Biochemist: How does a small helical protein grip a patch of greasy aromatic rings while satisfying the backbone groups and charges scattered among them? That is the problem posed by this Actinomycetes protein of the polyketide cyclase / dehydrase and lipid transport family.

The target sequence is MIVLTDTVDASVDRVLDLLARRFGGVVGLDPARVEIDREHGRFAYQGGWWYRGEYEITKEAGRTRVTHRVINVAGWGSKWAVPLANKFFIGFRPQTTAGFRELLREAGQSH

The starting 81-residue minibinder is HHSDKEMEEIGEATIEKMIDRIEKHPELFPMNNSAIMKEIIRGVIREVLKEMGEEELEPKEFEHMTTVVLDIVKFWYLITQ

Here is the predicted structure of the unmutated complex.
């Protein structure tokens, strides 16, 4: 599991709006794959069978804390598919970190 | 039939080619259209098999590989936006 957490000068709703826009632009907002709970500041995307990305967005002392969890949720799979997914899950950690930082940078921008 | 190790190697090479091509020509890869993306991936799998001198995959294995590659490529694309 990858866990990334940081604070930003942006509202919970702004962070949620940016997440919805990014996922809507790439994969479309399929209710079966996207989970949004604005009341509790939660956003999740479930990939086909192995990837789950979760965001928890909470108020913290005048700022907003964003916690991103990337989870390999592969259940039963082929003997070659699970190792293949794990290899790229590990190999994409730098990009996951960079994407999280860019999300927060954009959320903190005025307009 | 292909061994599990051979299947991993085919999948890895396919994903690497897909990422390289999407980075160079993003307009050719409609990430919100899974049917078109799967046809592209099927073609790339066939290229990889030919380059490796490997036999065709069994139909069920071929479709499973296509789905796995699509999921991994979509994950990569989402985290790099």
């Amino acid at each position: 599991m990858i866990v990334l957490t940081d604070t930003v000068d942006a509202s919970v709703d702004r962070v949620l709006d940016l997440l919805a826009r990014r996922f809507g632009g790439v994969v479309g907002l399929d209710p079966a794959r996207v989970e949004i709970d604005r009341e509790h500041g939660r956003f999740a995307y479930q990939g086909g069978w192995w990837y789950r990305g979760e965001y928890e967005i909470t108020k913290e002392a005048g700022r907003t804390r964003v916690t991103h969890r990337v989870i390999n949720v592969a259940g039963w799979g082929s003997k070659w598919a699970v190792p293949l997914a794990n290899k790229f899950f590990i190999g994409f950690r730098p990009q996951t970190t960079a994407g999280f930082r860019e999300l927060l940078r954009e959320a903190g921008q005025s307009h | 039939h292909h061994s599990d190790k051979e299947m991993e190697e085919i999948g890895e090479a396919t994903i690497e080619k897909m990422i390289d091509r999407i980075e160079k020509h993003p307009e050719l890869f409609p990430m919100n259209n899974s049917a078109i993306m799967k046809e592209i991936i099927r073609g790339v799998i066939r290229e990889v098999l030919k380059e490796m001198g490997e036999e065709e995959l069994e139909p069920k294995e071929f479709e499973h590989m296509t789905t796995v590659v699509l999921d991994i490529v979509k994950f990569w694309y989402l985290i790099t936006q």

Structural biologist: All the structures and binding effects here are computed, and none is measured. Binder helix 3 runs along the site, touching target W49, W50 and F92, while helix 1 lies against target W80, L84 and F88. Each step mutates the binder and is compared with the running best.

Biochemist: Is S34D+H64E an upgrade?

Structural biologist: No, it is predicted to be more of a sidegrade. D34, in helix 2, forms a salt bridge with target R33. E64, in helix 3, keeps the histidine's contact with target W80, reaches target W76 and hydrogen-bonds to target S78. Binder E8 meanwhile loses target W80 and P83, which may offset the gains. The start remains the running best.

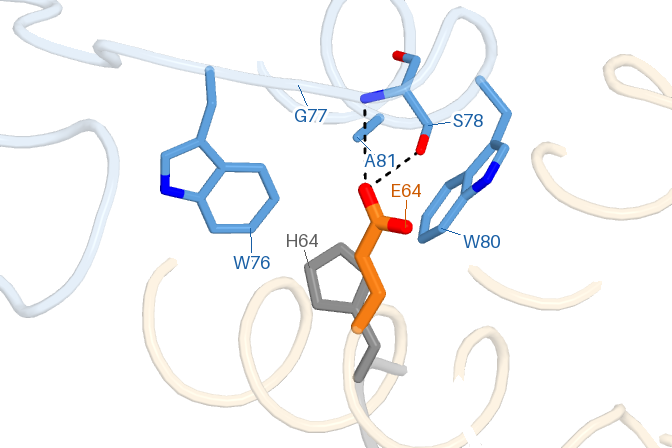
H64E near target W76, S78 and W80, with the old side chain gray, the new one orange and the target blue. Here and below, any dashes link polar atoms that lie close in one sampled model; the text follows the consensus of the predictions, so the two can differ.

Biochemist: What does F75M+Q81M do to complex formation?

Structural biologist: It is predicted to leave it about the same. Methionine at 75 keeps the ring's contacts with target W50, Y51 and F92, though not V70, so a flexible hydrophobe seems a passable substitute. Terminal residue 81 only grazes the target in either form. Neither mutation is kept.

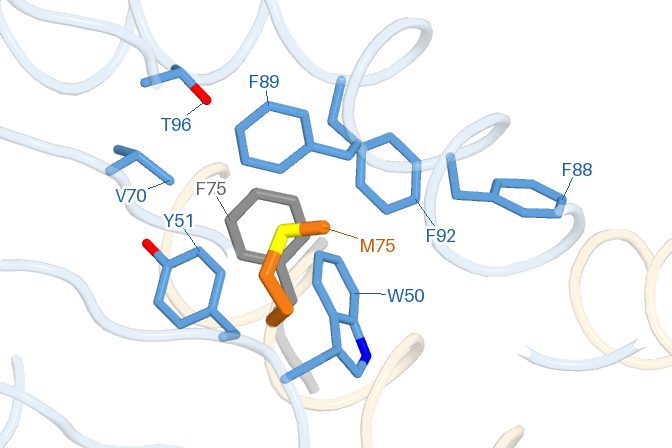
F75M among target W50, Y51, V70 and F92.

Biochemist: Does E12H+V68I do anything to binding at all?

Structural biologist: Not really, it is modelled as neutral. H12, in helix 1, still rests on target K87 and F88 but lacks the glutamate's salt bridge to K87. I68 meets target W49, W80 and A81 just as valine does, so its extra carbon finds no new partner. We stay with the start.

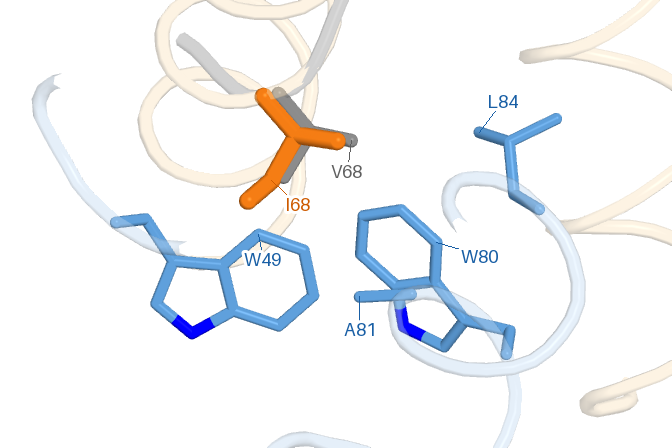
V68I beside target W49, W80 and A81.

Biochemist: Suppose someone swaps in M65K+I72L. Is that an upgrade for binding?

Structural biologist: No, a predicted downgrade, so it is dropped. K65 lies against target W80, as methionine does. I72 nestles among target W50, L84, A85, F88 and F92, and leucine loses both phenylalanines. That suggests branching shape matters in this pocket, although the new lysine may share the blame.

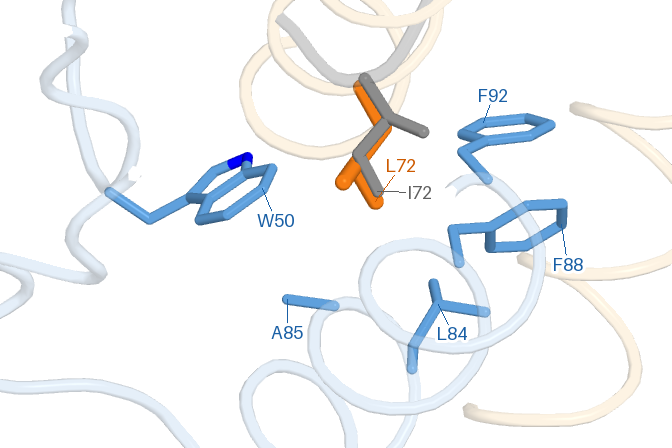
I72L among target W50, L84, A85, F88 and F92.

Biochemist: Is D4E+I79V an upgrade?

Structural biologist: No, a sidegrade in the predictions, and it isn't kept. E4 preserves both the charge and the contact with target K79. Near the end of helix 3, the shorter V79 holds target Q95 but lets go of F92 and T96, so the isoleucine's packing there appears dispensable.

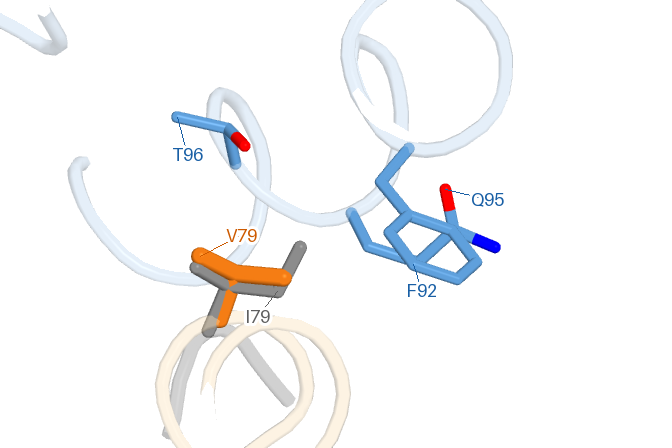
I79V near target F92, Q95 and T96.

Biochemist: Predict the effect of D71M+I72Y on complex formation.

Structural biologist: It is predicted to be strongly disfavoured, and the pair is discarded. The model cannot place this binder reliably, so I can only reason from the old contacts. D71 hydrogen-bonds to the backbone of target G48 and W49, which methionine's side chain is ill suited to do, and tyrosine may overfill the pocket around I72. Either could be responsible.

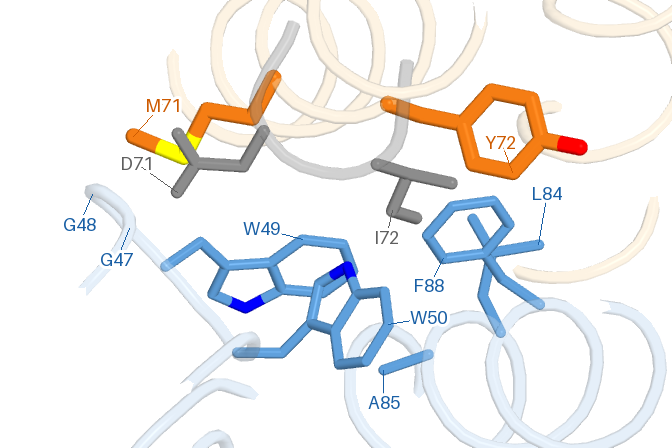
I72Y and D71M with target G48, W49, W50, L84 and F88.

Biochemist: Does E12M+L78K do anything to binding?

Structural biologist: Yes, it is expected to weaken it, so the start stands. M12 gives up the salt bridge to target K87, though binder E8 takes it over. L78 sits against target F23, V27 and Y45; lysine trades V27 for L29 and hydrogen-bonds to Y45. I suspect that bond fails to repay putting a charge in such oily surroundings.

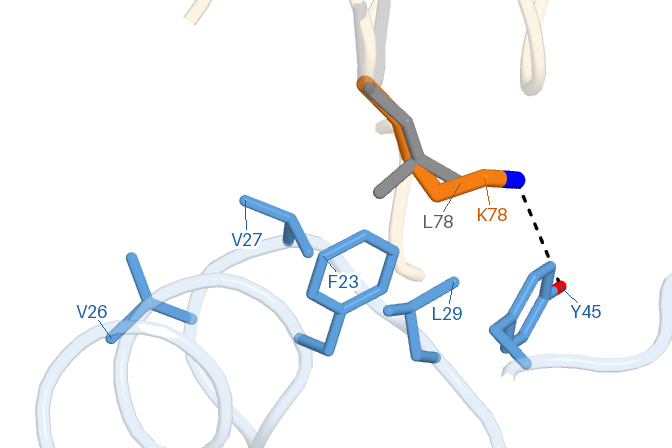
L78K near target F23, V27, L29 and Y45.

Biochemist: Suppose we swap in I15V+H64A. Would binding benefit?

Structural biologist: It is more of a wash, by prediction, and is not carried forward. V15, in helix 1, retains target F88 but loses L84, and even alanine at 64 still touches target W80. Neither position seems to need its original bulk.

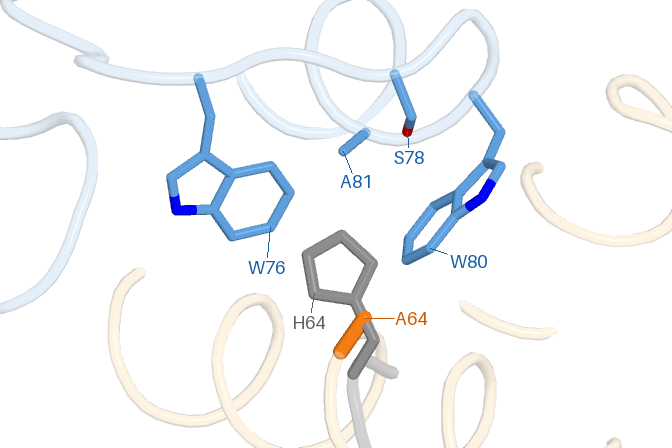
H64A beside target W76, S78 and W80.

Biochemist: Is E8K+I79Q an upgrade?

Structural biologist: Yes, a predicted upgrade, and it becomes the running best. Residue 8 shifts from target W80 and P83 to P83 and L84, where lysine's long hydrocarbon stem can pack. Q79 leaves target F92, stays on Q95 and T96, and adds a hydrogen bond to T96. An amide plausibly suits those polar neighbours, but I can't divide the credit between the mutations.

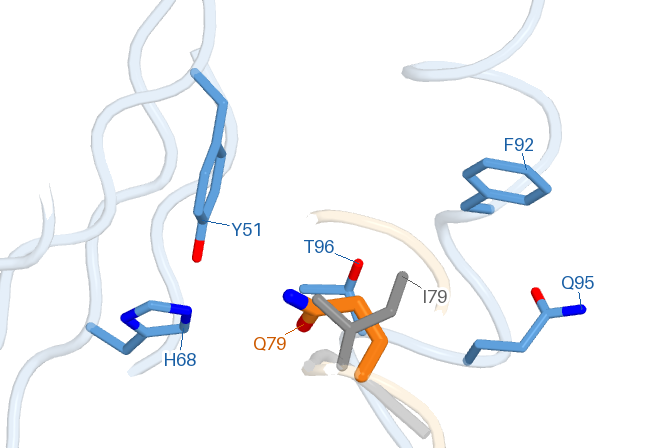
I79Q near target F92, Q95 and T96.

Biochemist: On that background, what does S34D+H64E do to complex formation?

Structural biologist: Complex formation is now predicted to be favoured, and both mutations join the running best. E64 keeps the histidine's contacts with target W76 and W80 and adds hydrogen bonds to the side chain and backbone of target S78. D34 only brushes target R33, while binder T67 gains target W76. This pair was neutral earlier, so its value apparently depends on the rest of the binder.

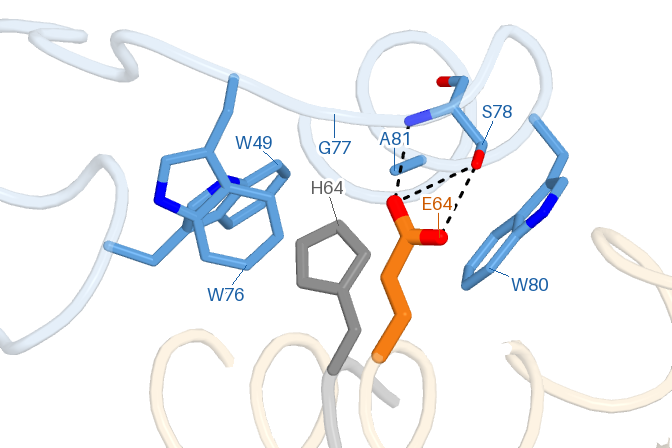
H64E with target W76, G77, S78 and W80.

Biochemist: Does K8G+Q79I do anything to binding?

Structural biologist: Yes, the prediction is weaker binding, so K8 and Q79 stay. Glycine gives up the lysine's packing on target P83 and L84, and tends to destabilise helices too. Isoleucine regains target F92 but forfeits the hydrogen bond to T96. Both losses could contribute.

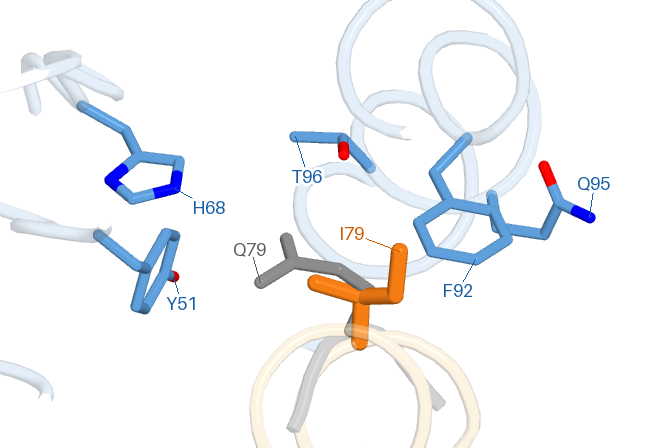
Q79I beside target F92, Q95 and T96.

Biochemist: Suppose E64K+Q79I goes in instead. An upgrade?

Structural biologist: No, a modelled downgrade, also set aside. K64 still lies on target W76 and W80, but it cannot accept hydrogen bonds as glutamate does, and those to target S78 vanish. I79 again touches target F92 without bonding to T96. Both steps restoring isoleucine fare worse, which points toward glutamine without isolating it.

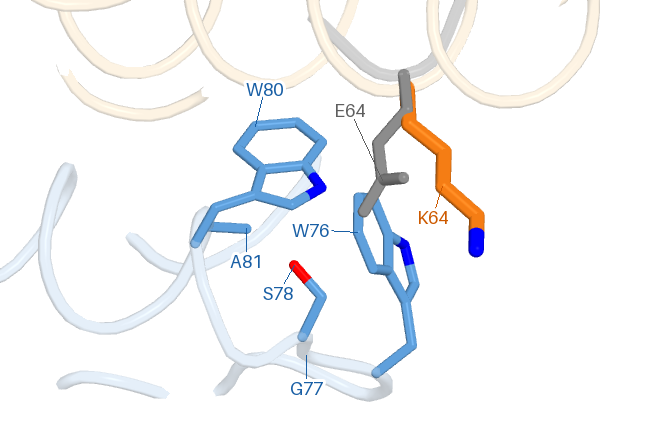
E64K near target W76, S78 and W80.

Biochemist: Is V68A+Q79R an upgrade?

Structural biologist: No, it is computed to be a downgrade, leaving the running best unchanged. A68 keeps target W49 but no longer reaches target W80, and nearby binder E64 loses its bonds to target S78. R79 hydrogen-bonds to target H68 instead of T96. Perhaps valine's bulk helps seat this end of helix 3, though the arginine may also cost something.

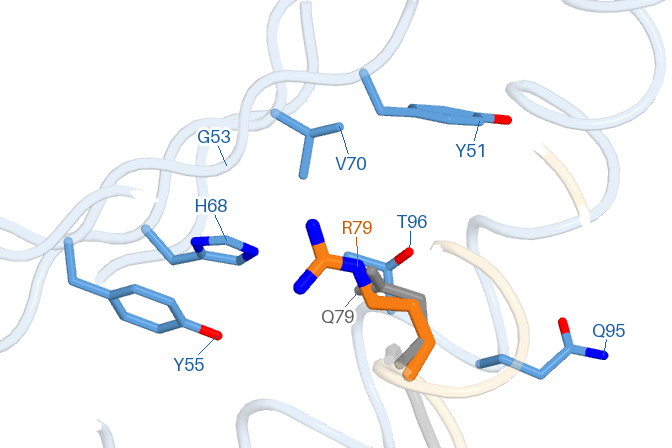
Q79R among target H68, Q95 and T96.

Biochemist: How does K8F+I15R affect complex formation?

Structural biologist: It is predicted to be heavily disfavoured, and neither mutation is kept. F8 touches target P83 and L84, just like lysine. R15 brings a charge against target F88 and hydrogen-bonds to the backbone of L84, while binder E12 loses target K87 and F88 and binder I19 moves from target F92 to F88. The long arginine may be disturbing how helix 1 sits.

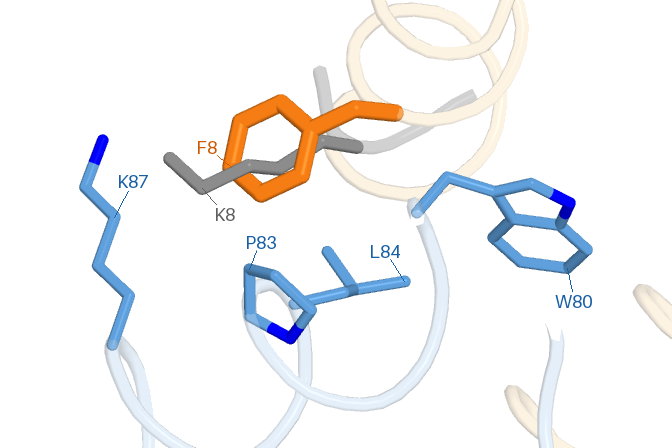
K8F beside target P83, L84 and K87.

Biochemist: Does D71H+W76Y do anything to binding?

Structural biologist: Yes, it is predicted to weaken it greatly, so it is dropped. In the running best, D71 hydrogen-bonds to the backbone of target G48, W50 and Y51. Histidine loses all of that and merely rests on target W49. Binder Y76 keeps the tryptophan's contact with target F92, making the lost carboxylate the likelier cause.

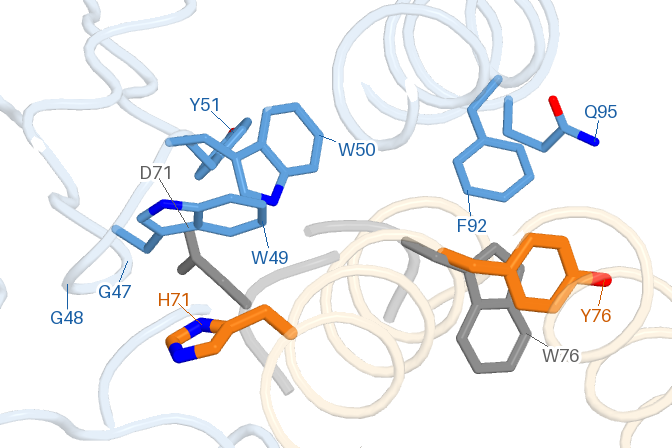
D71H and W76Y with target G48, W49, W50, Y51 and F92.

Biochemist: Suppose someone swaps in I15T+K74R. Is that an upgrade?

Structural biologist: Yes, a predicted upgrade, and the new running best. T15 keeps target F88 and releases L84, as valine did. K74, in helix 3, hardly reaches target Y45, whereas arginine packs against target V27, and binder D71 gains contact with target G47 and Y51. Yet R74 also sits near the positive target R33, so the contacts only partly explain the gain.

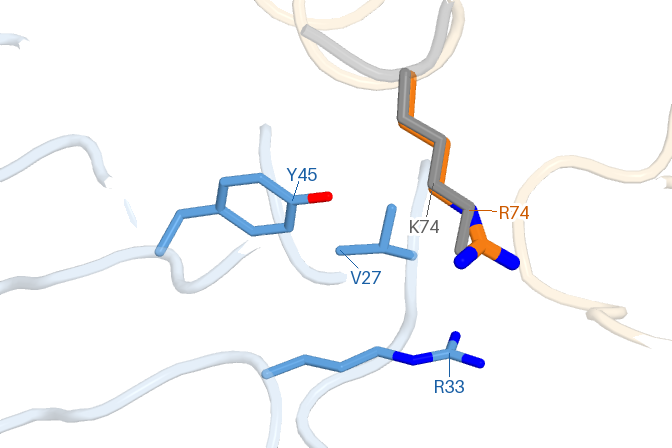
K74R near target V27, R33 and Y45.

Biochemist: Is D71S+I72V an upgrade?

Structural biologist: No, a large predicted downgrade, and it is not kept. Serine makes a hydrogen bond to target W50 in place of the aspartate's network along the backbone of W49, W50 and Y51. V72 touches target W50, A85 and F88 but loses Y51, L84 and F92. Shortening both neighbours probably loosens the centre of the interface.

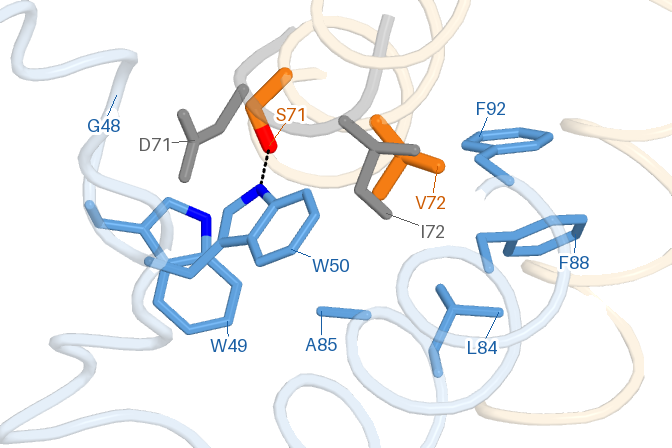
I72V and D71S with target W49, W50, L84, F88 and F92.

Biochemist: Which design comes out best overall?

Structural biologist: The one carrying E8K+I15T+S34D+H64E+K74R+I79Q. It is predicted to bind far better than the start, with a confidently modelled interface.

Its sequence is HHSDKEMKEIGEATTEKMIDRIEKHPELFPMNNDAIMKEIIRGVIREVLKEMGEEELEPKEFEEMTTVVLDIVRFWYLQTQ

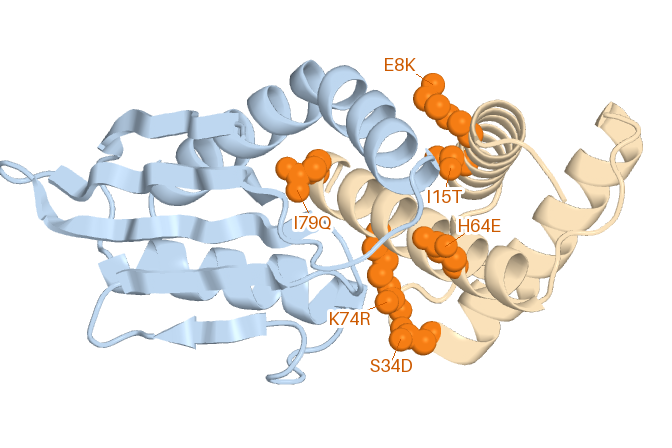
The final complex, with the target pale blue, the binder pale orange and the side chains that differ from the start as orange spheres.

Biochemist: So what does this target want from a binder?

Structural biologist: The predictions favour a core on helix 3: aspartate at 71 to bond with the backbone of target W49 to Y51, and isoleucine at 72 to fit against target L84, A85, F88 and F92. Every step altering either fares worse, though each also carries another mutation. Around them belong hydrophobes: valine or isoleucine at 68, phenylalanine or methionine at 75, and leucine at 78.

At the margins, the predictions favour polar side chains, judged in pairs: E64 toward target S78 with D34 toward target R33, Q79 beside target Q95 and T96 with K8 over target P83 and L84, and R74 on target V27 with a compact T15 on target F88. They argue against replacing the carboxylate at 71, reshaping 72, trimming 8 to glycine or 68 to alanine, and putting a positive charge at 15, 64 or 78.